# A nanobody against an iron–sulfur cluster biogenesis domain

This site posed a problem of mixed chemistry. Nonpolar side chains lay between the target's polar N-terminal stretch and an acidic loop, so a binder had to cover greasy surface without stranding the polar groups around it. The target was an FeS cluster biogenesis domain-containing protein from unclassified Rickettsiales, and the binder a 125-residue nanobody. All structures and binding effects here were computational predictions, not measurements.

Target sequence: MTAIVQLTETAKEHMATMLKEHDKPAIRLGLKGGGCAGFKYEWSLEDEIRSDDEQIKVDGGLFVVDPASVMYLLGTTIDYKKEVFGSYFDIKSPNATSSCGCGESVGF

Starting nanobody: QVQLVESGGGSVQAGGSLRLSCAASGQISNIVAIGWFRQAPGKEREGVAALNKDSGRTYYADSVKGRFTVSLDNAKNTVYLQMNSLKPEDTALYYCAALLPIEYSGYLNTLKWYWGQGTQVTVSA

Backbone model:
Amino acid sequence: MTAIVQLTETAKEHMATMLKEHDKPAIRLGLKGGGCAGFKYEWSLEDEIRSDDEQIKVDGGLFVVDPASVMYLLGTTIDYKKEVFGSYFDIKSPNATSSCGCGESVGF
Amino acid sequence: QVQLVESGGGSVQAGGSLRLSCAASGQISNIVAIGWFRQAPGKEREGVAALNKDSGRTYYADSVKGRFTVSLDNAKNTVYLQMNSLKPEDTALYYCAALLPIEYSGYLNTLKWYWGQGTQVTVSA
């Protein structure tokens, strides 16, 4: 069974840590227009889970994506990287056609 | 590994309707998701509607929600996009796309989009 959005084990572990540290039931990834590549990723911690969200279980809660954002995240793999200069979620999308240096902005 | 053939594009006046079809053949049993994208001249390609083959859940861009409906006919291996209340801003080249694994590494699959050639939809004011 292949999920339409895939999480690495390191990503799941970090999501679980964030949910526990902030005492939240869910972590959300969404896309917002207006970045330099047309869209940018937005991460949030949520008290509210919608029934139409794409939901992936992690320890201590859920990783969720709203229905409109799923369109742009189909086939992505989300990893968590710990590097000397910082730690971050690394989002690899087969649909992305561009990105910019302003962080999580992508084009399709 | 999969072939996608779109049809049903054309010209229509604002307020009209069109139904796009996408016939899939080949390794269709492996499709994870299938849907529709569009690209207007000078704009980036954007997702329009998709269907998760496993769950049957459907997803829509906000700009088309309530006007467009994606559906699947398993007997014909054909996905449809019903487009109602069309607007000039819906004018674009519409692509059918299917998401499938191409390699298996034992813990994550490498996924690839397979694209149709596109079908033009033109909506005049």
């Amino acid at each position: 069974m292949t999920a339409i959005v895939q999480l690495t084990e390191t990503a799941k572990e970090h999501m679980a840590t964030m949910l526990k540290e902030h005492d939240k039931p869910a972590i959300r990834l969404g896309l917002k227009g207006g970045g330099c590549a047309g869209f940018k990723y937005e991460w949030s911690l949520e008290d509210e889970i919608r029934s139409d969200d794409e939901q992936i279980k992690v320890d201590g809660g859920l990783f969720v994506v709203d229905p409109a954002s799923v369109m742009y995240l189909l086939g992505t793999t989300i990893d968590y990287k710990k590097e000397v200069f910082g730690s971050y979620f690394d989002i690899k999308s087969p649909n992305a056609t561009s990105s910019c240096g302003c962080g999580e902005s992508v084009g399709f | 590994q999969v072939q996608l053939v779109e049809s049903g594009g054309g010209s229509v006046q604002a307020g009209g309707s069109l139904r796009l079809s996408c016939a899939a053949s080949g390794q269709i049993s492996n499709i994870v998701a299938i849907g529709w994208f569009r690209q207007a001249p000078g704009k980036e390609r954007e997702g329009v509607a998709a269907l998760n083959k496993d769950s049957g859940r459907t997803y829509y861009a906000d700009s088309v929600k309530g006007r467009f409906t994606v559906s699947l006919d398993n007997a014909k291996n054909t996905v449809y996009l019903q487009m109602n209340s069309l607007k000039p801003e819906d004018t674009a080249l519409y692509y059918c796309a299917a998401l499938l694994p191409i390699e298996y590494s034992g813990y994550l699959n490498t996924l690839k989009w397979y694209w149709g050639q596109g079908t033009q939809v033109t909506v005049s004011a």

Numbering runs sequentially along each chain, not by an antibody scheme. Each trial introduced mutations into the baseline, the best design up to that point. Mutated residues always belong to the binder.

## The CDR2 and CDR3 flanks

When Arg57→Asn + Leu111→His went into the binder, predicted affinity fell. Arg57 had hydrogen-bonded to the backbone of the target's Ser51, Asp52 and Asp53, while Leu111 lay against its Thr2 and Gly75. The variant had no reliable pose. Asparagine lacks arginine's reach and charge, and histidine is more polar than leucine, so either could have been responsible.

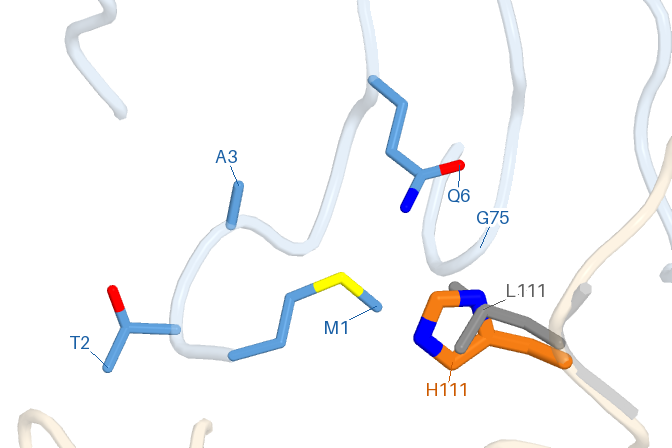
Leu111→His near the target's Thr2 and Gly75, with the old side chain in gray, the new in orange and target residues in blue. The close-ups each come from a single predicted structure, whose polar contacts are dashed; only those that persist from model to model count as bonds in the text.

Ala50→Met + Tyr59→Ile appeared detrimental to predicted binding. Ala50 had touched the target's Met71, and Tyr59 had covered its Ile4, Val70 and Met71 while hydrogen-bonding to its Glu54. No dependable complex emerged. Isoleucine could not supply that bond, and methionine may have crowded a space suited to a methyl group.

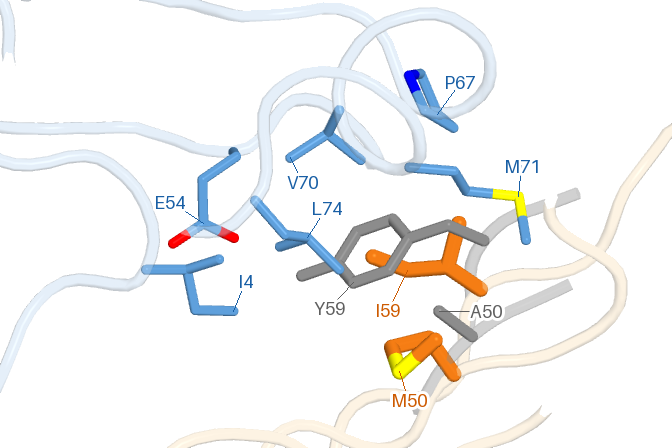
Tyr59→Ile + Ala50→Met beside the target's Ile4, Glu54, Val70 and Met71.

With Asp54→Glu + Leu108→Ile introduced, computed affinity rose, and both were carried forward. Asp54 had lacked a steady partner, but the longer glutamate reached the target's Met1. Leu108 had only grazed the target's Gln6, Thr8 and Thr77, whereas isoleucine settled against Gln6 and Thr77. Closer packing at either position may have outweighed the loss of a hydrogen bond from the binder's Trp113 to the target's Asn95.

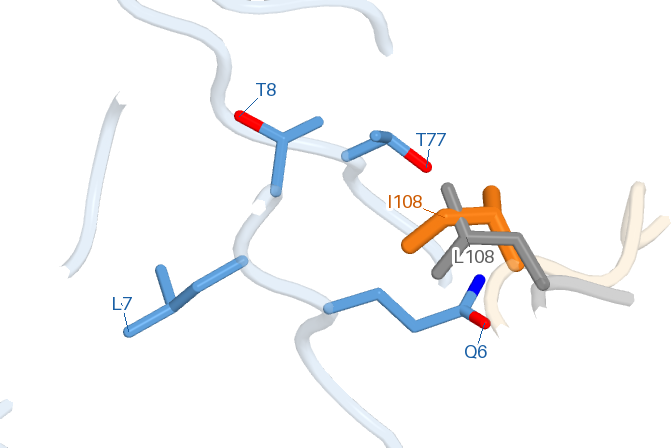
Leu108→Ile alongside the target's Gln6, Thr8 and Thr77.

## Around the target's N-terminus

The Val32→Asn + Ala50→Val variant came out far below the baseline in predicted affinity. Val32 had rested on the target's Thr2 and Ile4, and Ala50 on its Met71. The variant could not be placed with confidence. Burying an amide against isoleucine could be costly, as could extra bulk at position 50.

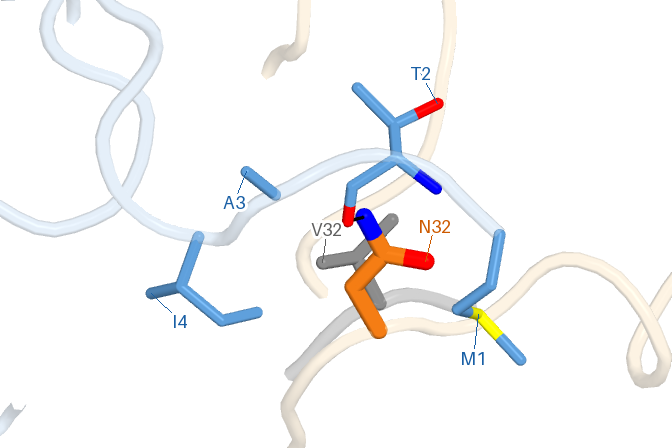
Val32→Asn next to the target's Thr2 and Ile4.

Given Ala33→Ile alone, the variant was expected to fall far short of the baseline in binding. Alanine had merely brushed the target's Ile4, which might suggest a gap to fill, yet isoleucine left no credible pose. I inferred that there was little room here, either against the target or within the nanobody.

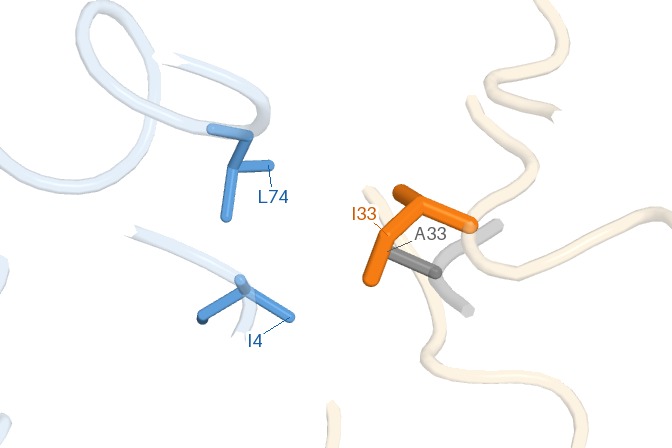
Ala33→Ile by the target's Ile4 and Leu74.

Ser55→Val + Leu111→Tyr was favorable for modelled binding, and the pair joined the baseline. Serine had made no lasting contact, while valine met the target's Met1, a reasonable nonpolar match. Leu111 had touched the target's Thr2 and Gly75, and the broader tyrosine spanned Ile4, Gln6 and Gly75. The binder's Tyr107 also gained packing and a backbone hydrogen bond at the target's Glu9, although the binder's Glu54 left Met1 and its Tyr59 left Ile4. The credit could not be divided between the mutations.

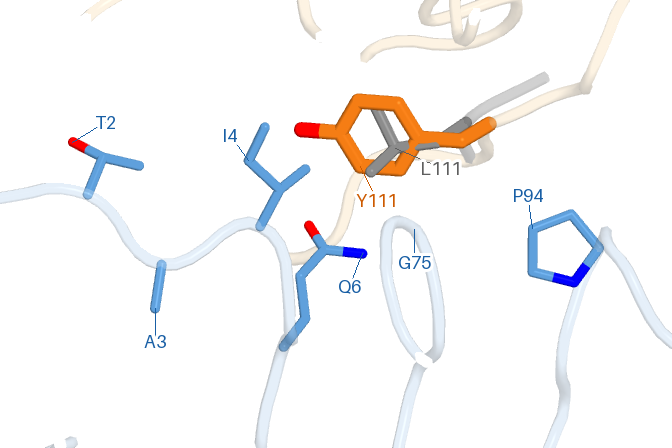
Leu111→Tyr among the target's Thr2, Ile4, Gln6 and Gly75.

## The nonpolar patch and its rim

Putting Val55→Tyr + Tyr59→Met into the binder sharply lowered predicted affinity. Val55 had contacted the target's Met1, and Tyr59 had lain against its Glu54, Val70 and Met71, hydrogen-bonding to the glutamate. The pose became uncertain. Methionine kept the nonpolar character but gave up the ring and hydroxyl, and tyrosine may have been too large at 55.

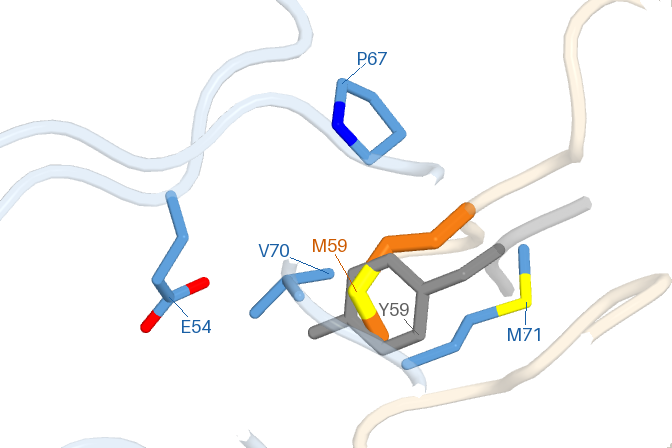
Tyr59→Met near the target's Glu54, Pro67, Val70 and Met71.

Asn52→Ser + Trp113→Thr appeared strongly detrimental to computed binding. Asn52 had hydrogen-bonded to the backbone of the target's Thr2 and touched its Ile4, while Trp113 had covered its Leu74, Pro94 and Asn95. No convincing arrangement was found. Threonine could hardly replace the surface of an indole, though the shorter serine may also have contributed.

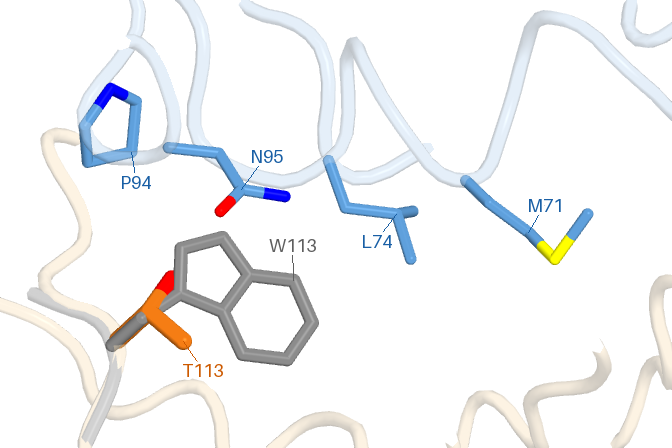
Trp113→Thr, laid onto the earlier design's pose, with the target's Leu74, Pro94 and Asn95.

With Glu54→Asn + Ile108→Thr introduced, predicted affinity fell. Neither residue at binder position 54 held a steady contact. Ile108 had sat against the target's Gln6 and Thr77, but the smaller, more polar threonine only skimmed them. The binder's neighboring Tyr107 lost its hold on the target's Glu9, and Tyr59 came away from Met71. This suggested that nonpolar bulk at 108 helped seat CDR3, although that mutation was not tested alone.

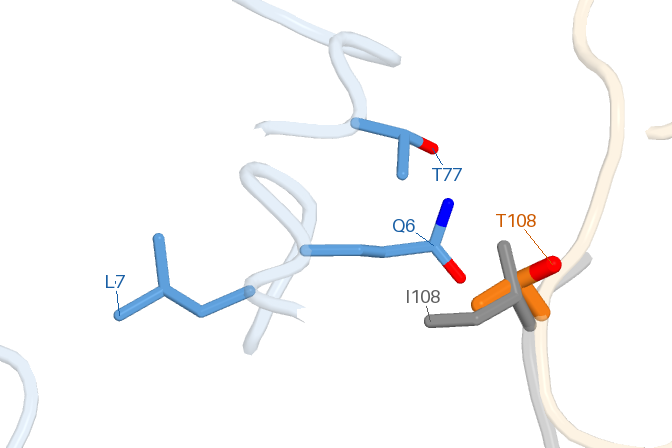
Ile108→Thr beside the target's Gln6, Leu7 and Thr77.

## The acidic loop and CDR3

The Glu54→Arg + Arg57→Asn variant ranked far below the baseline in modelled affinity. The binder's Glu54 had no stable partner, but Arg57 had touched the target's Met1 and formed a salt bridge with the target's Glu54. The variant lacked a trustworthy pose. An arginine a few residues away did not rescue the loss, perhaps because the charge had to sit in the right place.

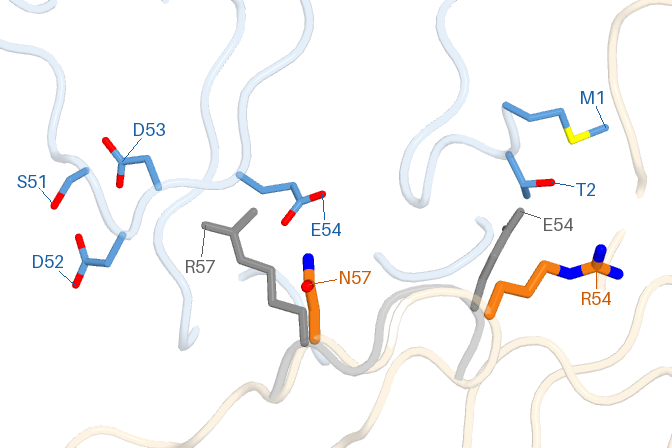
Arg57→Asn + Glu54→Arg near the target's Met1, Asp52, Asp53 and Glu54.

Given Pro101→Val, the variant was expected to surpass the baseline in binding, and valine was kept. Neither side chain touched the target steadily, and the binder's Tyr59 lost its packing on the target's Glu54. The contacts did not explain the gain. Removing proline's backbone constraint may have let CDR3 settle differently.

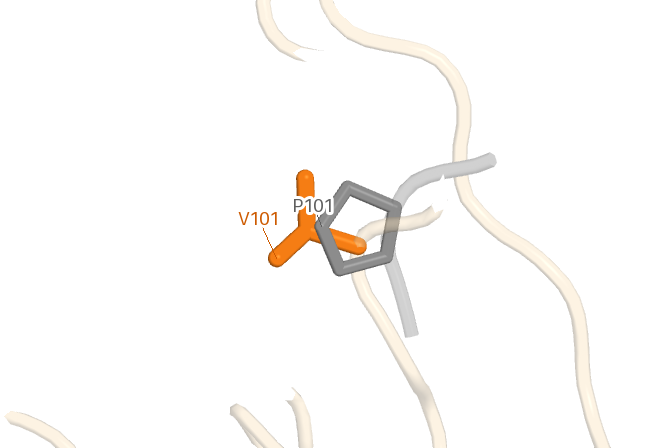
Pro101→Val, with no target residue close enough to be drawn.

Val55→Pro + Arg57→Leu was strongly unfavorable for predicted binding. Val55 had by then only grazed the target's Thr2, whereas Arg57 bonded to the backbone of its Asp52 and Asp53 and paired with its Glu54. No reliable pose remained. Leucine could make none of those polar interactions, and proline may have distorted CDR2.

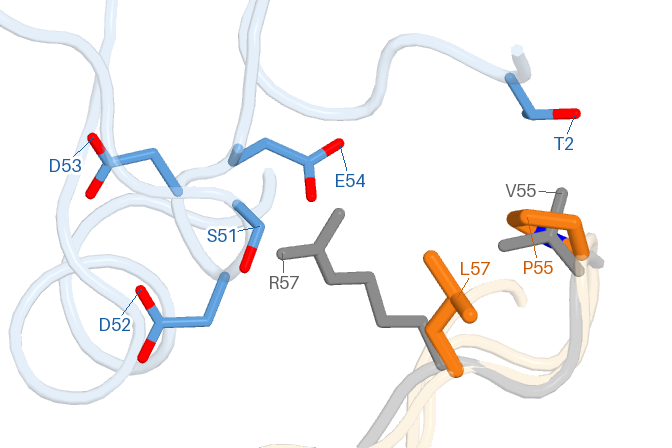
Arg57→Leu + Val55→Pro, laid onto the earlier design's pose, near the target's Thr2, Asp52, Asp53 and Glu54.

## Ile4, Leu74 and the surrounding surface

When Asn52→Asp + Leu99→His went into the binder, computed affinity dropped steeply. Asn52 had lain against the target's Ile4, and Leu99 against its Leu74 and Gly75. The complex could not be modelled confidently. Both mutations raised polarity against nonpolar surface, where shedding water would probably go uncompensated.

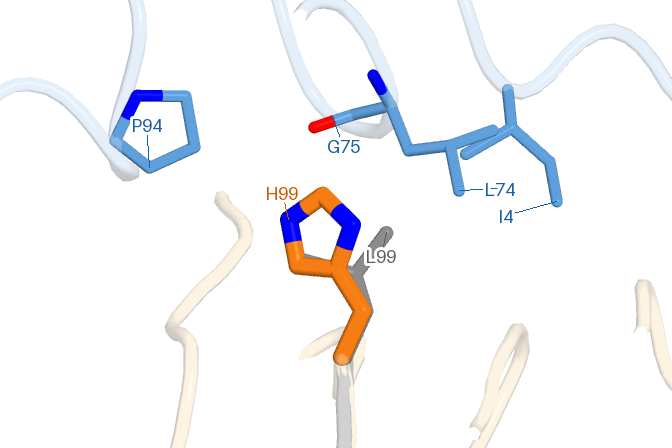
Leu99→His, laid onto the earlier design's pose, by the target's Ile4, Leu74 and Gly75.

Ala33→Arg + Tyr107→Leu appeared highly detrimental to predicted binding. Ala33 had lightly touched the target's Ile4 and Leu74, while Tyr107 had rested on its Thr8 and Glu9 and hydrogen-bonded to the Glu9 backbone. The variant found no secure placement. Enlarging position 33 had already been costly by itself, so this trial said little about Tyr107.

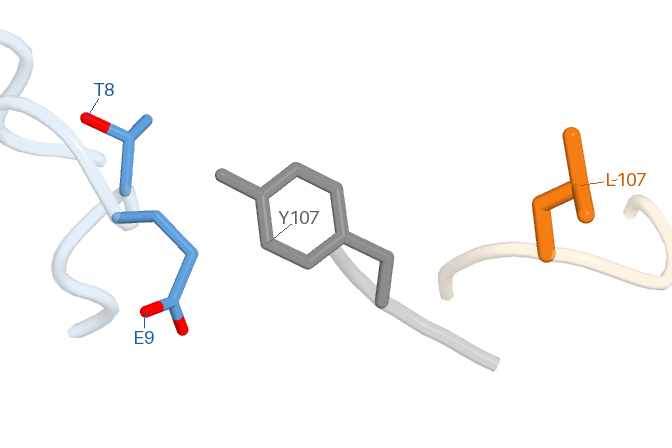
Tyr107→Leu, laid onto the earlier design's pose, beside the target's Thr8 and Glu9.

With Val32→Leu + Ile108→Leu introduced, predicted affinity rose, and both entered the baseline. Valine had contacted the target's Ile4, and the longer leucine reached Thr2 as well. Position 108, back to its starting residue, kept the target's Gln6 and Thr77. The binder's Ala33 now met the target's Leu74, and the binder's Glu54 touched Met1 and hydrogen-bonded to the Thr2 backbone, while framework Phe37 left the target's Tyr72. A closer fit around the N-terminus plausibly explained the gain, though neither mutation was isolated.

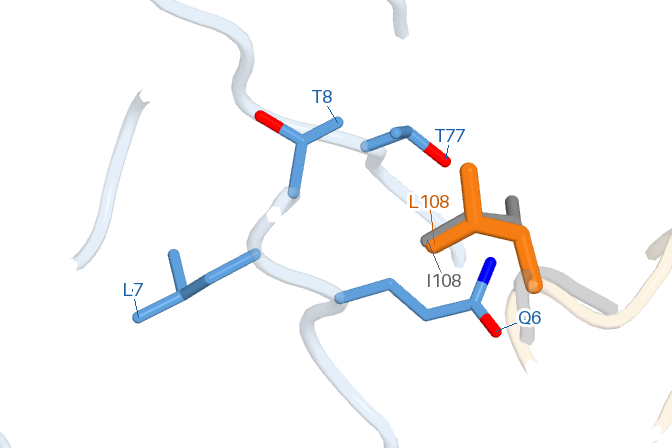
Ile108→Leu against the target's Gln6 and Thr77.

The Ala33→Leu variant lay far below the baseline in computed affinity. Alanine had touched the target's Leu74, and leucine added Ile4. Elsewhere, the binder's Glu46 gained the target's Tyr72, Tyr59 gained Ile4, and Trp113 recovered its hydrogen bond to Asn95. However, the binder's Leu99 lost the target's Leu74 and Tyr59 lost Pro67. Extra contacts did not mean a better fit: as with isoleucine and arginine, bulk at 33 probably disturbed the surrounding packing.

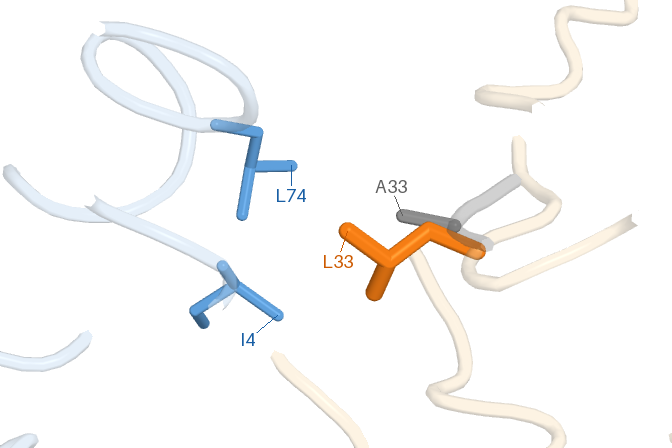
Ala33→Leu next to the target's Ile4 and Leu74.

Given Tyr59→Arg + Tyr107→Trp, the variant was expected to bind far more weakly than the baseline. Tyr59 had hydrogen-bonded to the target's Glu54 and covered its Pro67 and Val70, while Tyr107 had held its Glu9. No well-defined pose resulted. Arginine might suit the nearby acids but would cover nonpolar surface poorly, and tryptophan changed both shape and hydrogen-bonding geometry.

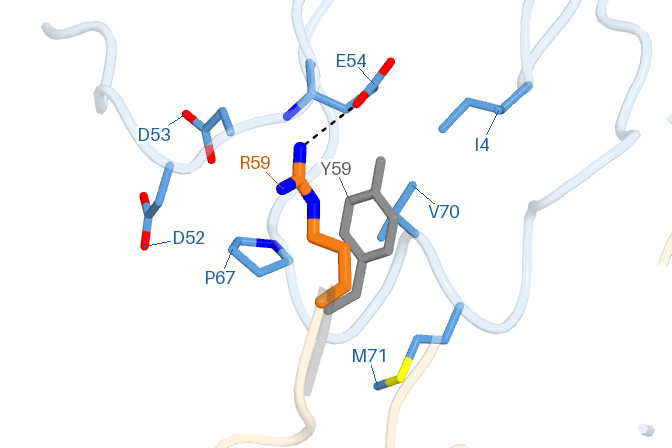
Tyr59→Arg near the target's Asp52, Glu54, Pro67 and Val70.

## What this target asks of a binder

The best design carried Val32→Leu + Asp54→Glu + Ser55→Val + Pro101→Val + Leu111→Tyr. It was predicted to bind far better than the start, with a confidently modelled interface.

Final nanobody: QVQLVESGGGSVQAGGSLRLSCAASGQISNILAIGWFRQAPGKEREGVAALNKEVGRTYYADSVKGRFTVSLDNAKNTVYLQMNSLKPEDTALYYCAALLVIEYSGYLNTYKWYWGQGTQVTVSA

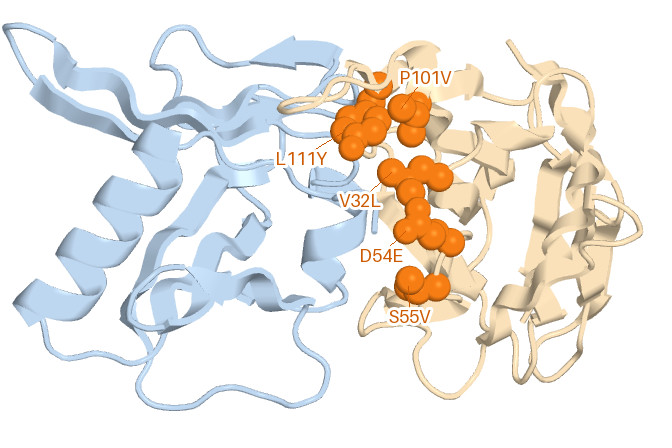
The final complex, with the target in pale blue, the binder in pale orange and side chains that differ from the start as orange spheres.

At the center, the predictions favored nonpolar side chains of the right size: binder Leu32 on the target's Thr2 and Ile4, Leu99 and Trp113 around its Leu74, and alanines at 33 and 50 facing its Leu74 and Met71. Along the target's N-terminal stretch, they favored binder Glu54 and Val55 near Met1, Tyr111 across Thr2 and Gln6, leucine or isoleucine at 108, and Tyr107 at Glu9. At the acidic loop, they favored the long, positive Arg57, with Tyr59 linking the target's Glu54 to nonpolar surface. Away from direct contact, they preferred valine to proline at 101.

The clearest thing to avoid was bulk at position 33, supported by two single mutations. Evidence from paired mutations also argued against enlarging Ala50, shrinking Trp113, replacing Asn52, Arg57 or Tyr59, and putting polar side chains at 32, 99 or 108.